Designing an antibody against the RQC P-site tRNA stabilizing factor

The starting design is an antibody Fv set against the RQC P-site tRNA stabilizing factor from Bacillota. All structures and binding effects here are computed, not measured.

Target, possibly a single domain: MRLDKFLKVSRVIKRRTVANEAADGGRVSINGKVVKPSYEVKVGDVVEIKFGDKISKFEIIQIPKVQGKDIGEYIKIL

Starting design: VH: DVKLQESGGGLVQPGGSLKLSCAASGFTFSSYDMSWVRQTPEKRLEWVAYIFSSGGSTYYPDTVKGRFTISRDNAKNTLYLQMNSLKEDTAMYYCARVQLLTFLSLGFDVWGAGTTVTVSS VL: DIQMTQSPSSLSASLGGKVTITCKASQDIDNDVAWYQHKPGKGPRLLIHYASKLEPGIPSRFSGSGSGRDYSFSISNLEPEDIATYYCLQDYDDFTFGGGTKLEIK

Backbone model:
């Protein structure tokens, strides 16, 4: 699953436009490397999202097959 | 010292236009998403515009969509609000810095003192 | 969009007393609630985020609680500097403020 789709479907980023722009704008790193929206996510990936001087960090624990209702099913907050 | 200072408010006729500015200092302006929030004469607070740190994406509520344009000049540390087709838009307009408050939750952690816009015929 | 119903619209209390202000969301907002203080001539000030987390430098006499749709904000040991208007904000989907509560101290 593409990173931009994962962020939307998992509800990690609730605003679709912000999700796409964050990934395209270089604010998202996976395992220490900045990635593009097209990056194919996998279980165990450690994701960092930059907002100003702060970072949200989580691990992907499950890739959704359909849009989920509970964010805790798909990520572990680090 | 983190500071935001709005300017450009004034009296304008219905259907008119006005451009607000907000000067930022004391932080890396280009790293932060920014917003405009207004307080109406009834003392209600209303979010009116949001801009991505790069200036690449903008977002508006339906009440101002198509009439208001948020923009930024990261080289000048300045945020702008172009307001067109003014109608029921009389308010104190605040410049606000968007901050990550907890995991993926956003809020406005730094505000200016505001600039007044009055739409009067 | 998400509505935030704030109550009461105004209240008056004695120094040293306690007040409670409520906000009810039109849907579950998963604790995505902040509380702001607004005094004339100044920009709003962030007091509490994520329903109950105090901002750095905010006195512990300010508190927040709630879950789901129902959130509360309280000030204990009221001081003259607490005269202000208070607003809740949801950031679950876009940004919506409550209608405000004007606090007076008699």

H: and L: mark the antibody's heavy and light chains, numbered sequentially along each; unprefixed residues belong to the target. CDR-H3 lays H:Leu100, H:Phe103, H:Leu104 and H:Leu106 against a largely hydrophobic strand surface around Phe51. H:Asp33 forms a salt bridge with Arg27, while light-chain aspartates pair with Lys14 and Arg15 in a basic loop.

Each candidate is built on and compared with the current lead, initially this design. Substitutions carry forward only when the lead changes.

What happens with H:p.Leu100Phe and L:p.Asp91Ala? The CDR-H3 leucine rests on Phe51 and Lys54, and the CDR-L3 aspartate grazes Arg15.

Result: Predicted affinity is about the same. H:Phe100 touches only Phe51, and L:Ala91 has no lasting contact. The larger ring apparently finds no extra surface in this pose.

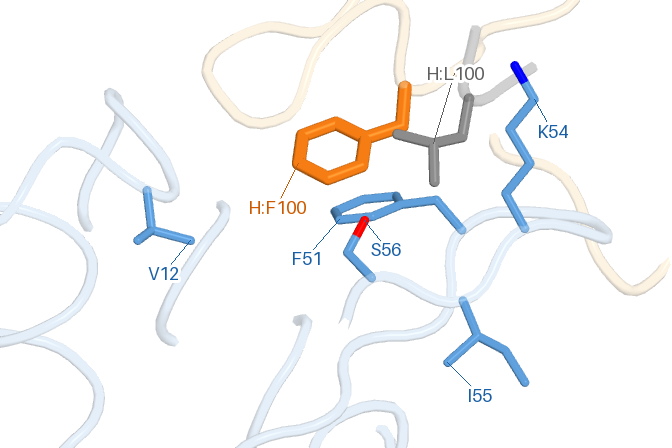
H:p.Leu100Phe near Phe51 and Lys54, with the old side chain gray, the new one orange and target residues blue. Only one of the repeated predictions is pictured each time, with dashes for its possible hydrogen bonds; the text goes by what most predictions agree on, which may be fewer bonds.

How do H:p.Tyr59Trp and L:p.Asp94Glu fare? Both original residues meet Arg15, the CDR-H2 tyrosine by packing and the CDR-L3 aspartate by a salt bridge.

Result: The modelled interaction is essentially unchanged. H:Trp59 lies on helix residue Val18, while L:Glu94 loses the bridge despite keeping its charge. Gains and losses may cancel.

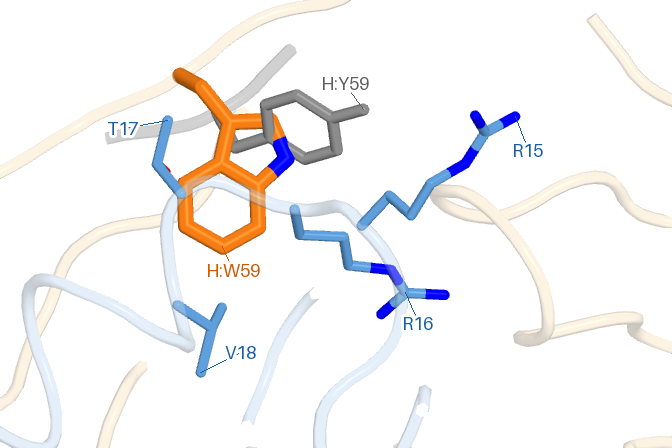
H:p.Tyr59Trp beside Arg15 and Val18.

What about H:p.Tyr59Arg with H:p.Leu100Asp? These put charges where tyrosine meets Arg15 and leucine meets Phe51 and Lys54.

Result: Predicted affinity is far lower, and no reliable binding arrangement emerges. Arginine could repel Arg15, and burying aspartate against Phe51 would mean stripping away its water.

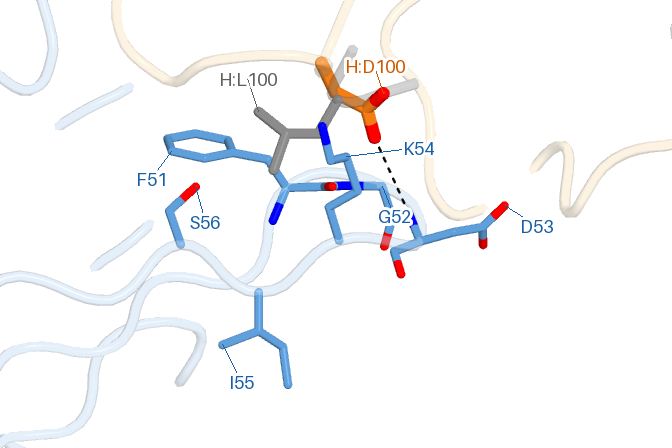
H:p.Leu100Asp near Phe51 and Lys54.

What follows from H:p.Ser31His, H:p.Gly56Ala and L:p.Tyr92Lys? The CDR-H1 serine makes a backbone hydrogen bond with Gly52; the glycine and tyrosine only brush Glu21 and Lys14, respectively.

Result: The set is expected to make little difference. H:His31 keeps that bond and adds one to Asp53, while H:Ala56 stays peripheral. L:Lys92 sits near the like-charged Arg11, possibly offsetting the gain.

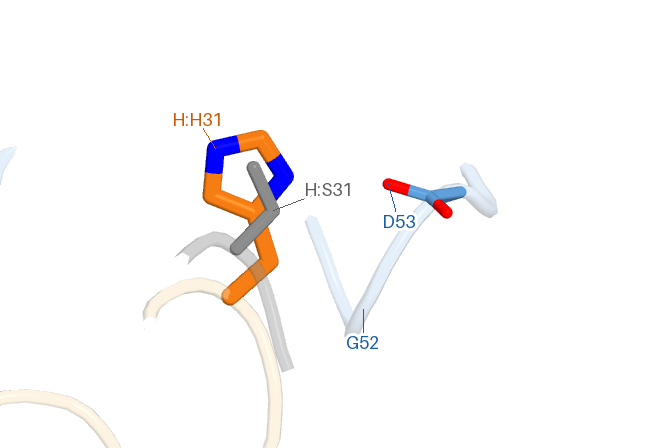
H:p.Ser31His beside Gly52 and Asp53.

How does H:p.Phe52Ser do alongside L:p.Asp91Ala? The CDR-H2 phenylalanine covers Glu21, Ala22 and Arg27, while the aspartate skims Arg15.

Result: The modelled interaction gets much stronger, and this candidate becomes the current lead. Both new residues make only glancing contact, but the pose shifts: H:Tyr50 settles on Thr17 and H:Ser57 hydrogen-bonds to Glu21. Removing a bulky ring may let the antibody seat better against the helix, although neither substitution is tested alone.

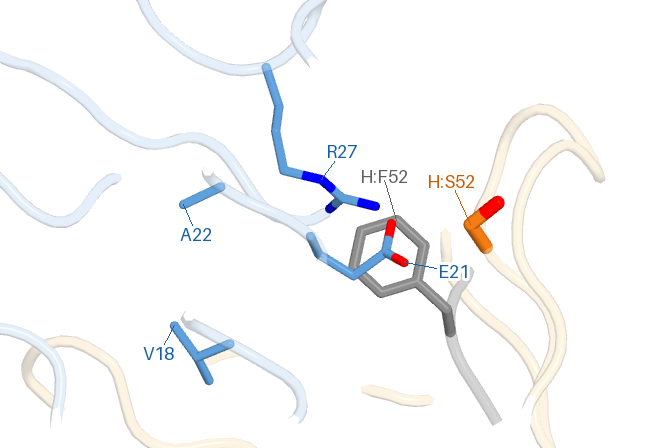
H:p.Phe52Ser near Glu21, Ala22 and Arg27.

What comes of H:p.Tyr32His, H:p.Leu100Phe and L:p.Asp94Leu? In the shifted pose, the CDR-H1 tyrosine touches Gly52 and hydrogen-bonds to Asp53. The leucine contacts Phe51 and Lys54 through Ser56, and the aspartate pairs with Arg16.

Result: Predicted affinity is higher, making this the current lead. H:Phe100 keeps the leucine's contacts and also reaches Val18, Ile49 and Lys50. H:His32 retains only Gly52, and L:Leu94 grazes Thr17. The new pose may suit a ring that brought no evident benefit earlier, but credit belongs to the whole set.

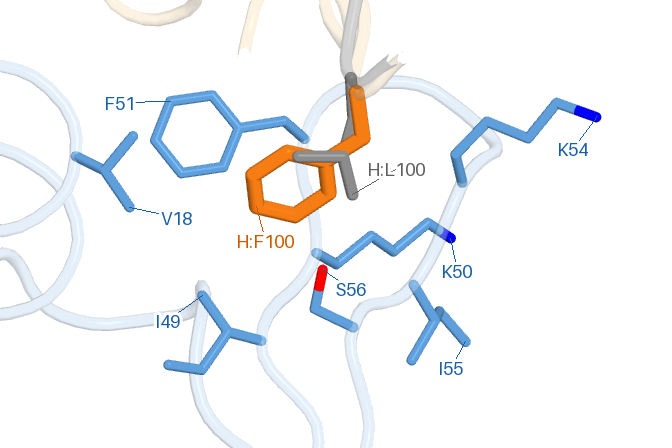
H:p.Leu100Phe among Val18, Ile49, Phe51 and Lys54.

What is the effect of L:p.Tyr50Val and L:p.Tyr92His? The first tyrosine, in CDR-L2, brushes Arg15; the second, in CDR-L3, now lies against it.

Result: The pair is expected to hurt. L:Val50 makes no lasting contact, while L:His92 moves onto Lys14 and forms a backbone hydrogen bond with Arg16. These contacts may not make up for the aromatic cover lost at Arg15.

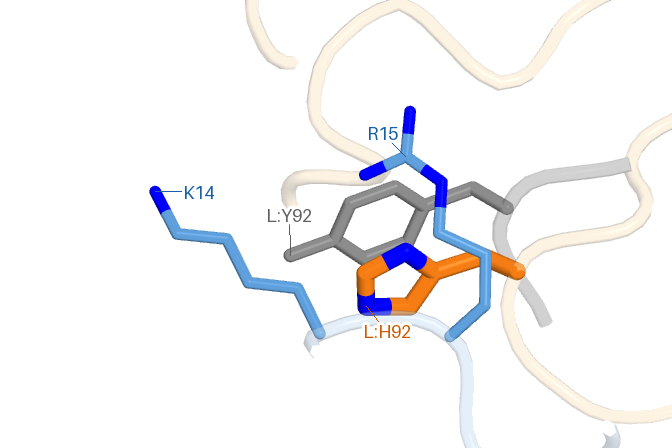
L:p.Tyr92His beside Lys14 and Arg15.

How do larger rings fare, in H:p.Tyr50Trp and L:p.Tyr92Trp? The tyrosines rest on Thr17 and Arg15, respectively.

Result: The modelled interaction gets weaker. Both tryptophans keep those contacts and L:Trp92 adds Lys14, but L:Asp30 loses its salt bridge to that lysine. Extra bulk may disturb the neighboring charge pair.

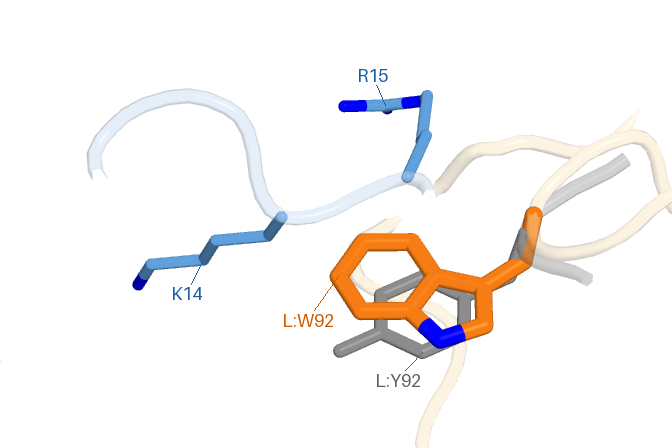
L:p.Tyr92Trp beside Lys14 and Arg15.

What do H:p.Ser31Thr, H:p.Phe103Thr and L:p.Asp93Glu bring? The serine bonds to Gly52 through its backbone, the phenylalanine lies across Ser56, Phe58, Ile75 and Ile77, and the CDR-L3 aspartate pairs with Arg16.

Result: Predicted affinity falls sharply, with no dependable pose. Threonine is probably too small and polar to cover the strands as H:Phe103 does, though the milder substitutions could contribute.

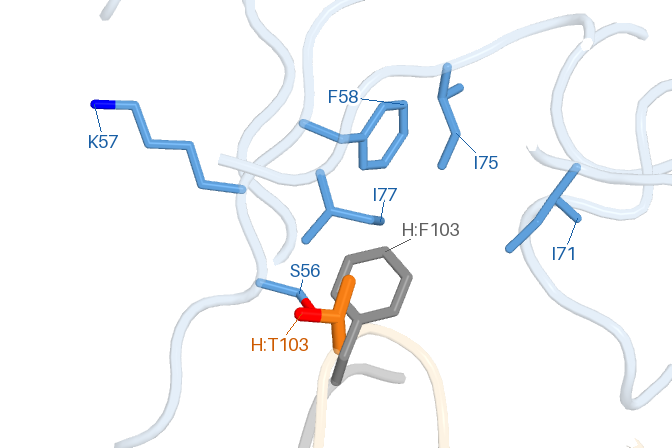
H:p.Phe103Thr near Ser56, Phe58, Ile75 and Ile77.

What happens with H:p.Ser31Phe, H:p.Ser57Asn and L:p.Tyr92Asp? The serines hydrogen-bond to Gly52 and Glu21, respectively, and the tyrosine sits on Arg15.

Result: These are expected to hurt considerably. H:Phe31 and H:Asn57 preserve the bonds and add packing. L:Asp92, however, scarcely reaches Arg15, and L:Asp30 loses its salt bridge and hydrogen bond there. Another acid seems a poor replacement for a ring against arginine.

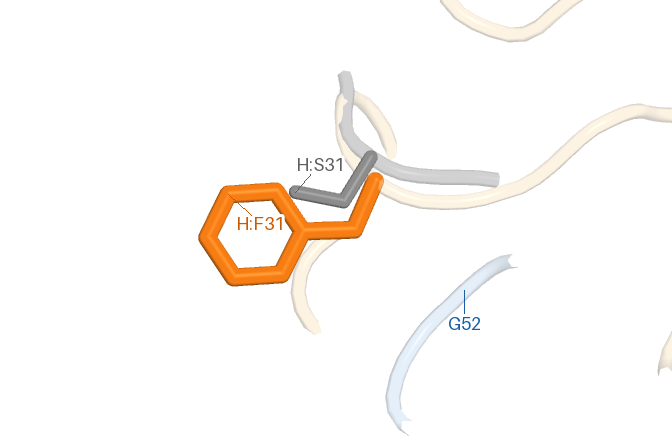
H:p.Ser31Phe beside Gly52.

How about H:p.Ser54Arg, H:p.Leu104Arg and L:p.Tyr50Ser? The CDR-H2 serine has no lasting contact and the tyrosine skims Arg15. The leucine nestles against Ile13, Ile49 and Ser56, with a backbone hydrogen bond to the last.

Result: The modelled interaction gets much weaker. H:Arg54 reaches Gly25, and L:Ser50 has no stable partner. H:Arg104 trades the leucine's contacts for Arg11, Val12, Ile71 and the like-charged Lys14. Lost hydrophobic packing and repulsion are plausible costs.

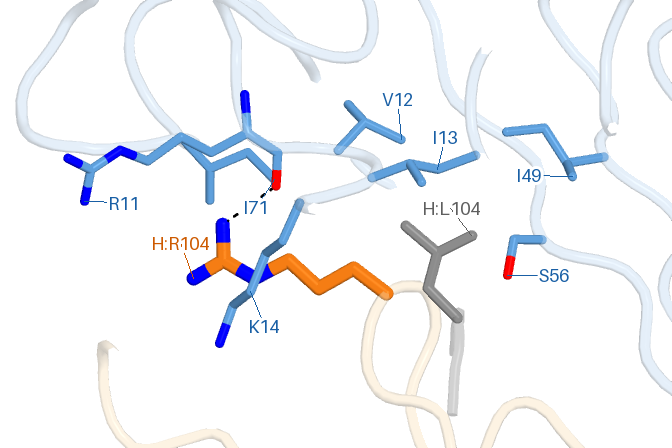
H:p.Leu104Arg among Ile13, Lys14, Ile49 and Ile71.

What does H:p.Tyr50Phe do together with L:p.Asp30Phe? The tyrosine contacts Thr17, while the CDR-L1 aspartate bridges Lys14 and Arg15 and makes a backbone hydrogen bond with Arg15.

Result: Predicted affinity is much lower. H:Phe50 stays on Thr17, but L:Phe30 only grazes the basic pair. An uncharged ring cannot form salt bridges, which probably explains some of the loss.

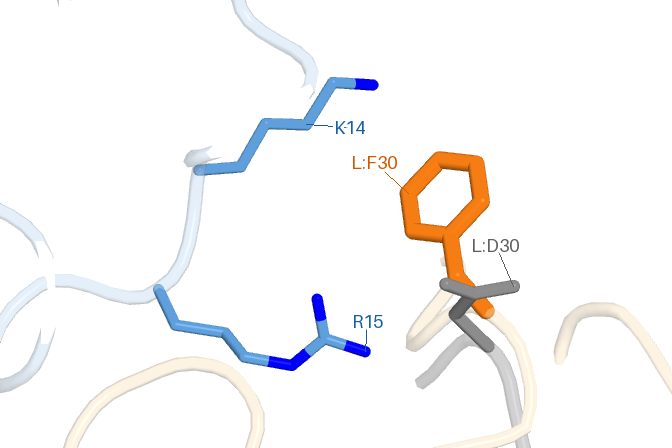
L:p.Asp30Phe beside Lys14 and Arg15.

What follows from H:p.Tyr59Gln and L:p.Tyr92Pro? The heavy-chain tyrosine now rests on Thr17 and hydrogen-bonds to Glu21; the light-chain one covers Arg15.

Result: The pair is expected to hurt badly. H:Gln59 merely brushes the helix. L:Pro92 gains a backbone bond to Arg16 but leaves Arg15, which also loses its bridge to L:Asp30. Both rings may support the surrounding polar contacts.

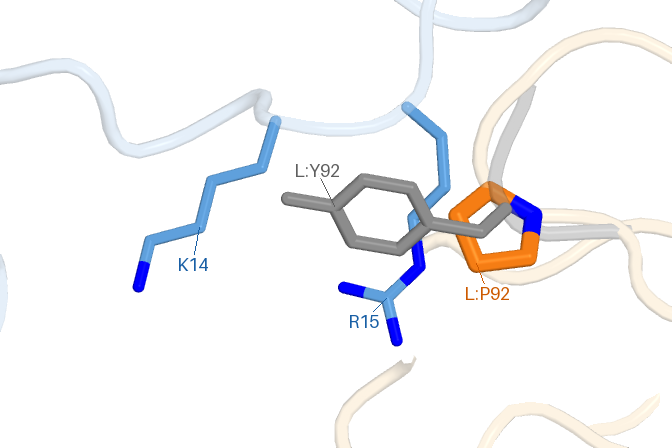
L:p.Tyr92Pro near Lys14 and Arg15.

How do H:p.Asp33Trp, H:p.Gln99Asn and L:p.Asp93Gln fare? H:Asp33, in CDR-H1, pairs with Arg27 and touches Phe51. The CDR-H3 glutamine bonds to Asp53 and rests on Lys54, while L:Asp93 pairs with Arg16.

Result: The modelled interaction weakens greatly. H:Trp33 meets Val18, Glu21 and Phe51, H:Asn99 keeps only Asp53, and L:Gln93 disengages. The added packing apparently cannot repay the lost salt bridges and the lost bonds from H:Ser57 and H:Tyr59 to Glu21.

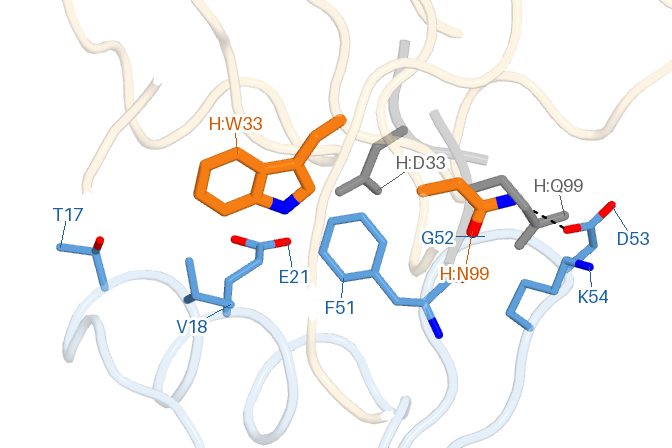
H:p.Asp33Trp and H:p.Gln99Asn near Val18, Glu21, Phe51 and Asp53.

What about H:p.Gln99Lys, H:p.Leu104Ile and L:p.Asp30Ile? The original residues engage, in turn, Asp53 and Lys54; Ile13, Ile49 and Ser56; and Lys14 and Arg15.

Result: Predicted affinity is far lower, and the complex has no trustworthy arrangement. Losing the acid at L:30 may again be costly, but lysine near Lys54 or altered branching at H:104 could also matter.

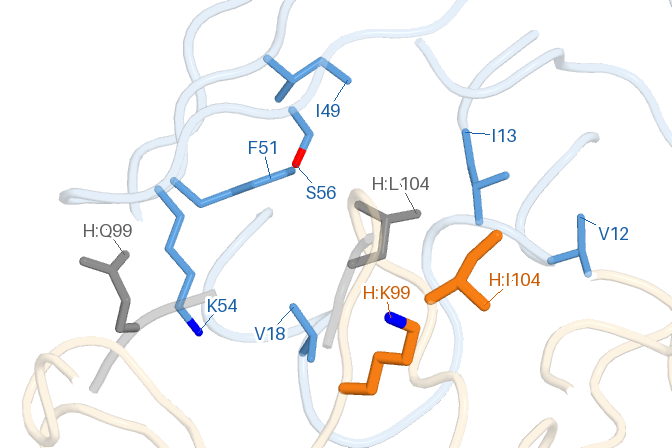
H:p.Leu104Ile and H:p.Gln99Lys near Ile13, Ile49, Lys54 and Ser56.

What comes of H:p.Ser54Met, H:p.Phe100Asn and H:p.Leu106Arg? The serine has no regular partner, the phenylalanine spans Val18 and the strands around Phe51, and the leucine contacts Val18 and Phe51.

Result: The set is expected to hurt severely, and no convincing pose is found. Polar and charged side chains probably suit this hydrophobic center poorly.

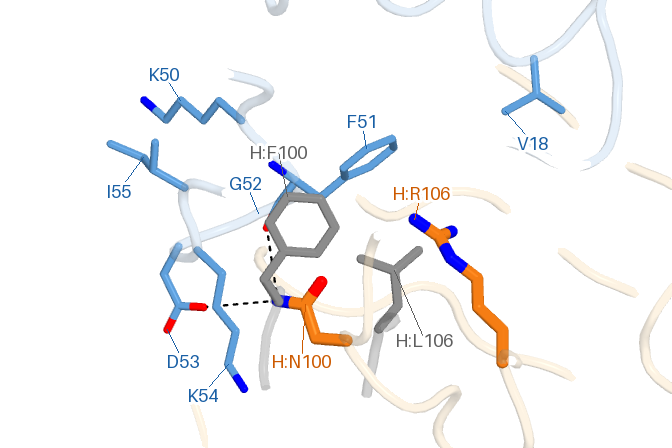
H:p.Phe100Asn and H:p.Leu106Arg near Val18, Phe51 and Lys54.

What is the effect of H:p.Tyr50Arg, H:p.Ser54Thr and L:p.Asp93Ser? The tyrosine lies on Thr17, the serine has no stable contact, and the aspartate bridges to Arg16.

Result: The modelled interaction gets far weaker. H:Arg50 pairs with Glu21 but approaches the like-charged Arg27, and H:Thr54 remains unengaged. L:Ser93 touches Arg16 without a salt bridge, and L:Asp30 loses its bridge to Lys14. The new charge pair seems insufficient compensation.

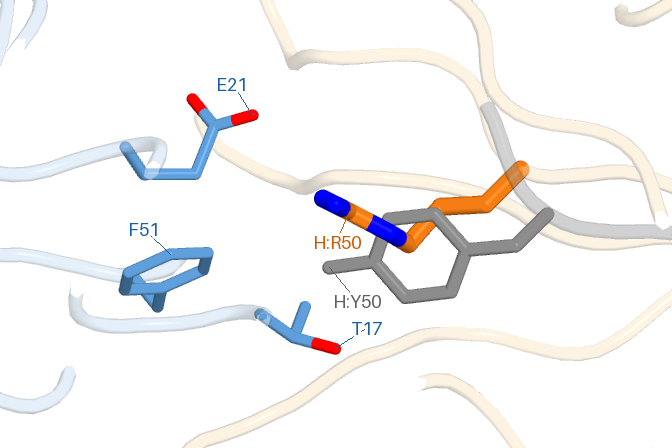
H:p.Tyr50Arg near Thr17 and Glu21.

The best design overall carries H:p.Tyr32His, H:p.Phe52Ser, H:p.Leu100Phe, L:p.Asp91Ala and L:p.Asp94Leu. Its predicted affinity is far higher than the starting design's, with moderate confidence in the modelled interface.

Final design: VH: DVKLQESGGGLVQPGGSLKLSCAASGFTFSSHDMSWVRQTPEKRLEWVAYISSSGGSTYYPDTVKGRFTISRDNAKNTLYLQMNSLKEDTAMYYCARVQFLTFLSLGFDVWGAGTTVTVSS VL: DIQMTQSPSSLSASLGGKVTITCKASQDIDNDVAWYQHKPGKGPRLLIHYASKLEPGIPSRFSGSGSGRDYSFSISNLEPEDIATYYCLQAYDLFTFGGGTKLEIK

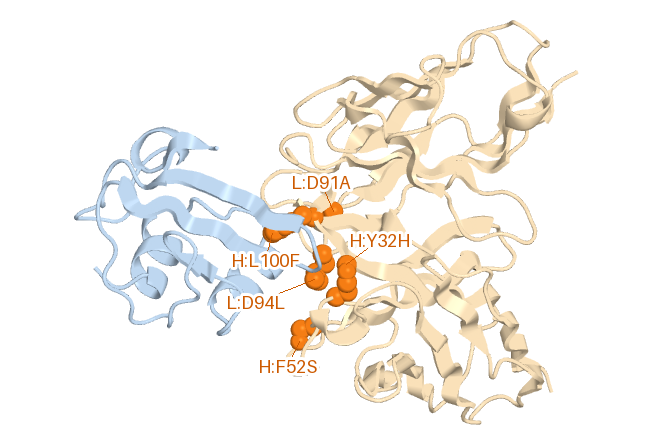
The whole final complex, with the target pale blue, the binder pale orange and side chains that differ from the start as orange spheres.

What does this target want from a binder? Because substitutions come in groups, individual preferences remain inferences. The predictions favor a hydrophobic CDR-H3: H:Phe100 and H:Leu106 on Val18 and Phe51, H:Phe103 over Phe58, Ile75 and Ile77, and H:Leu104 against Ile13 and Ile49.

Around that core, they favor aspartates at L:30 and L:32 for the Lys14–Arg15 loop, L:93 for Arg16 and H:33 for Arg27. Tyrosine suits L:92 against Arg15, and H:50 and H:59 along the helix, with a small residue at H:52. H:Ser57 and H:Tyr59 supply hydrogen bonds to Glu21, and H:Gln99 to Asp53.

The predictions argue against polar or charged residues in the hydrophobic core, removing the acids at L:30, L:93 or H:33, and adding bulk or positive charge that disturbs existing pairings.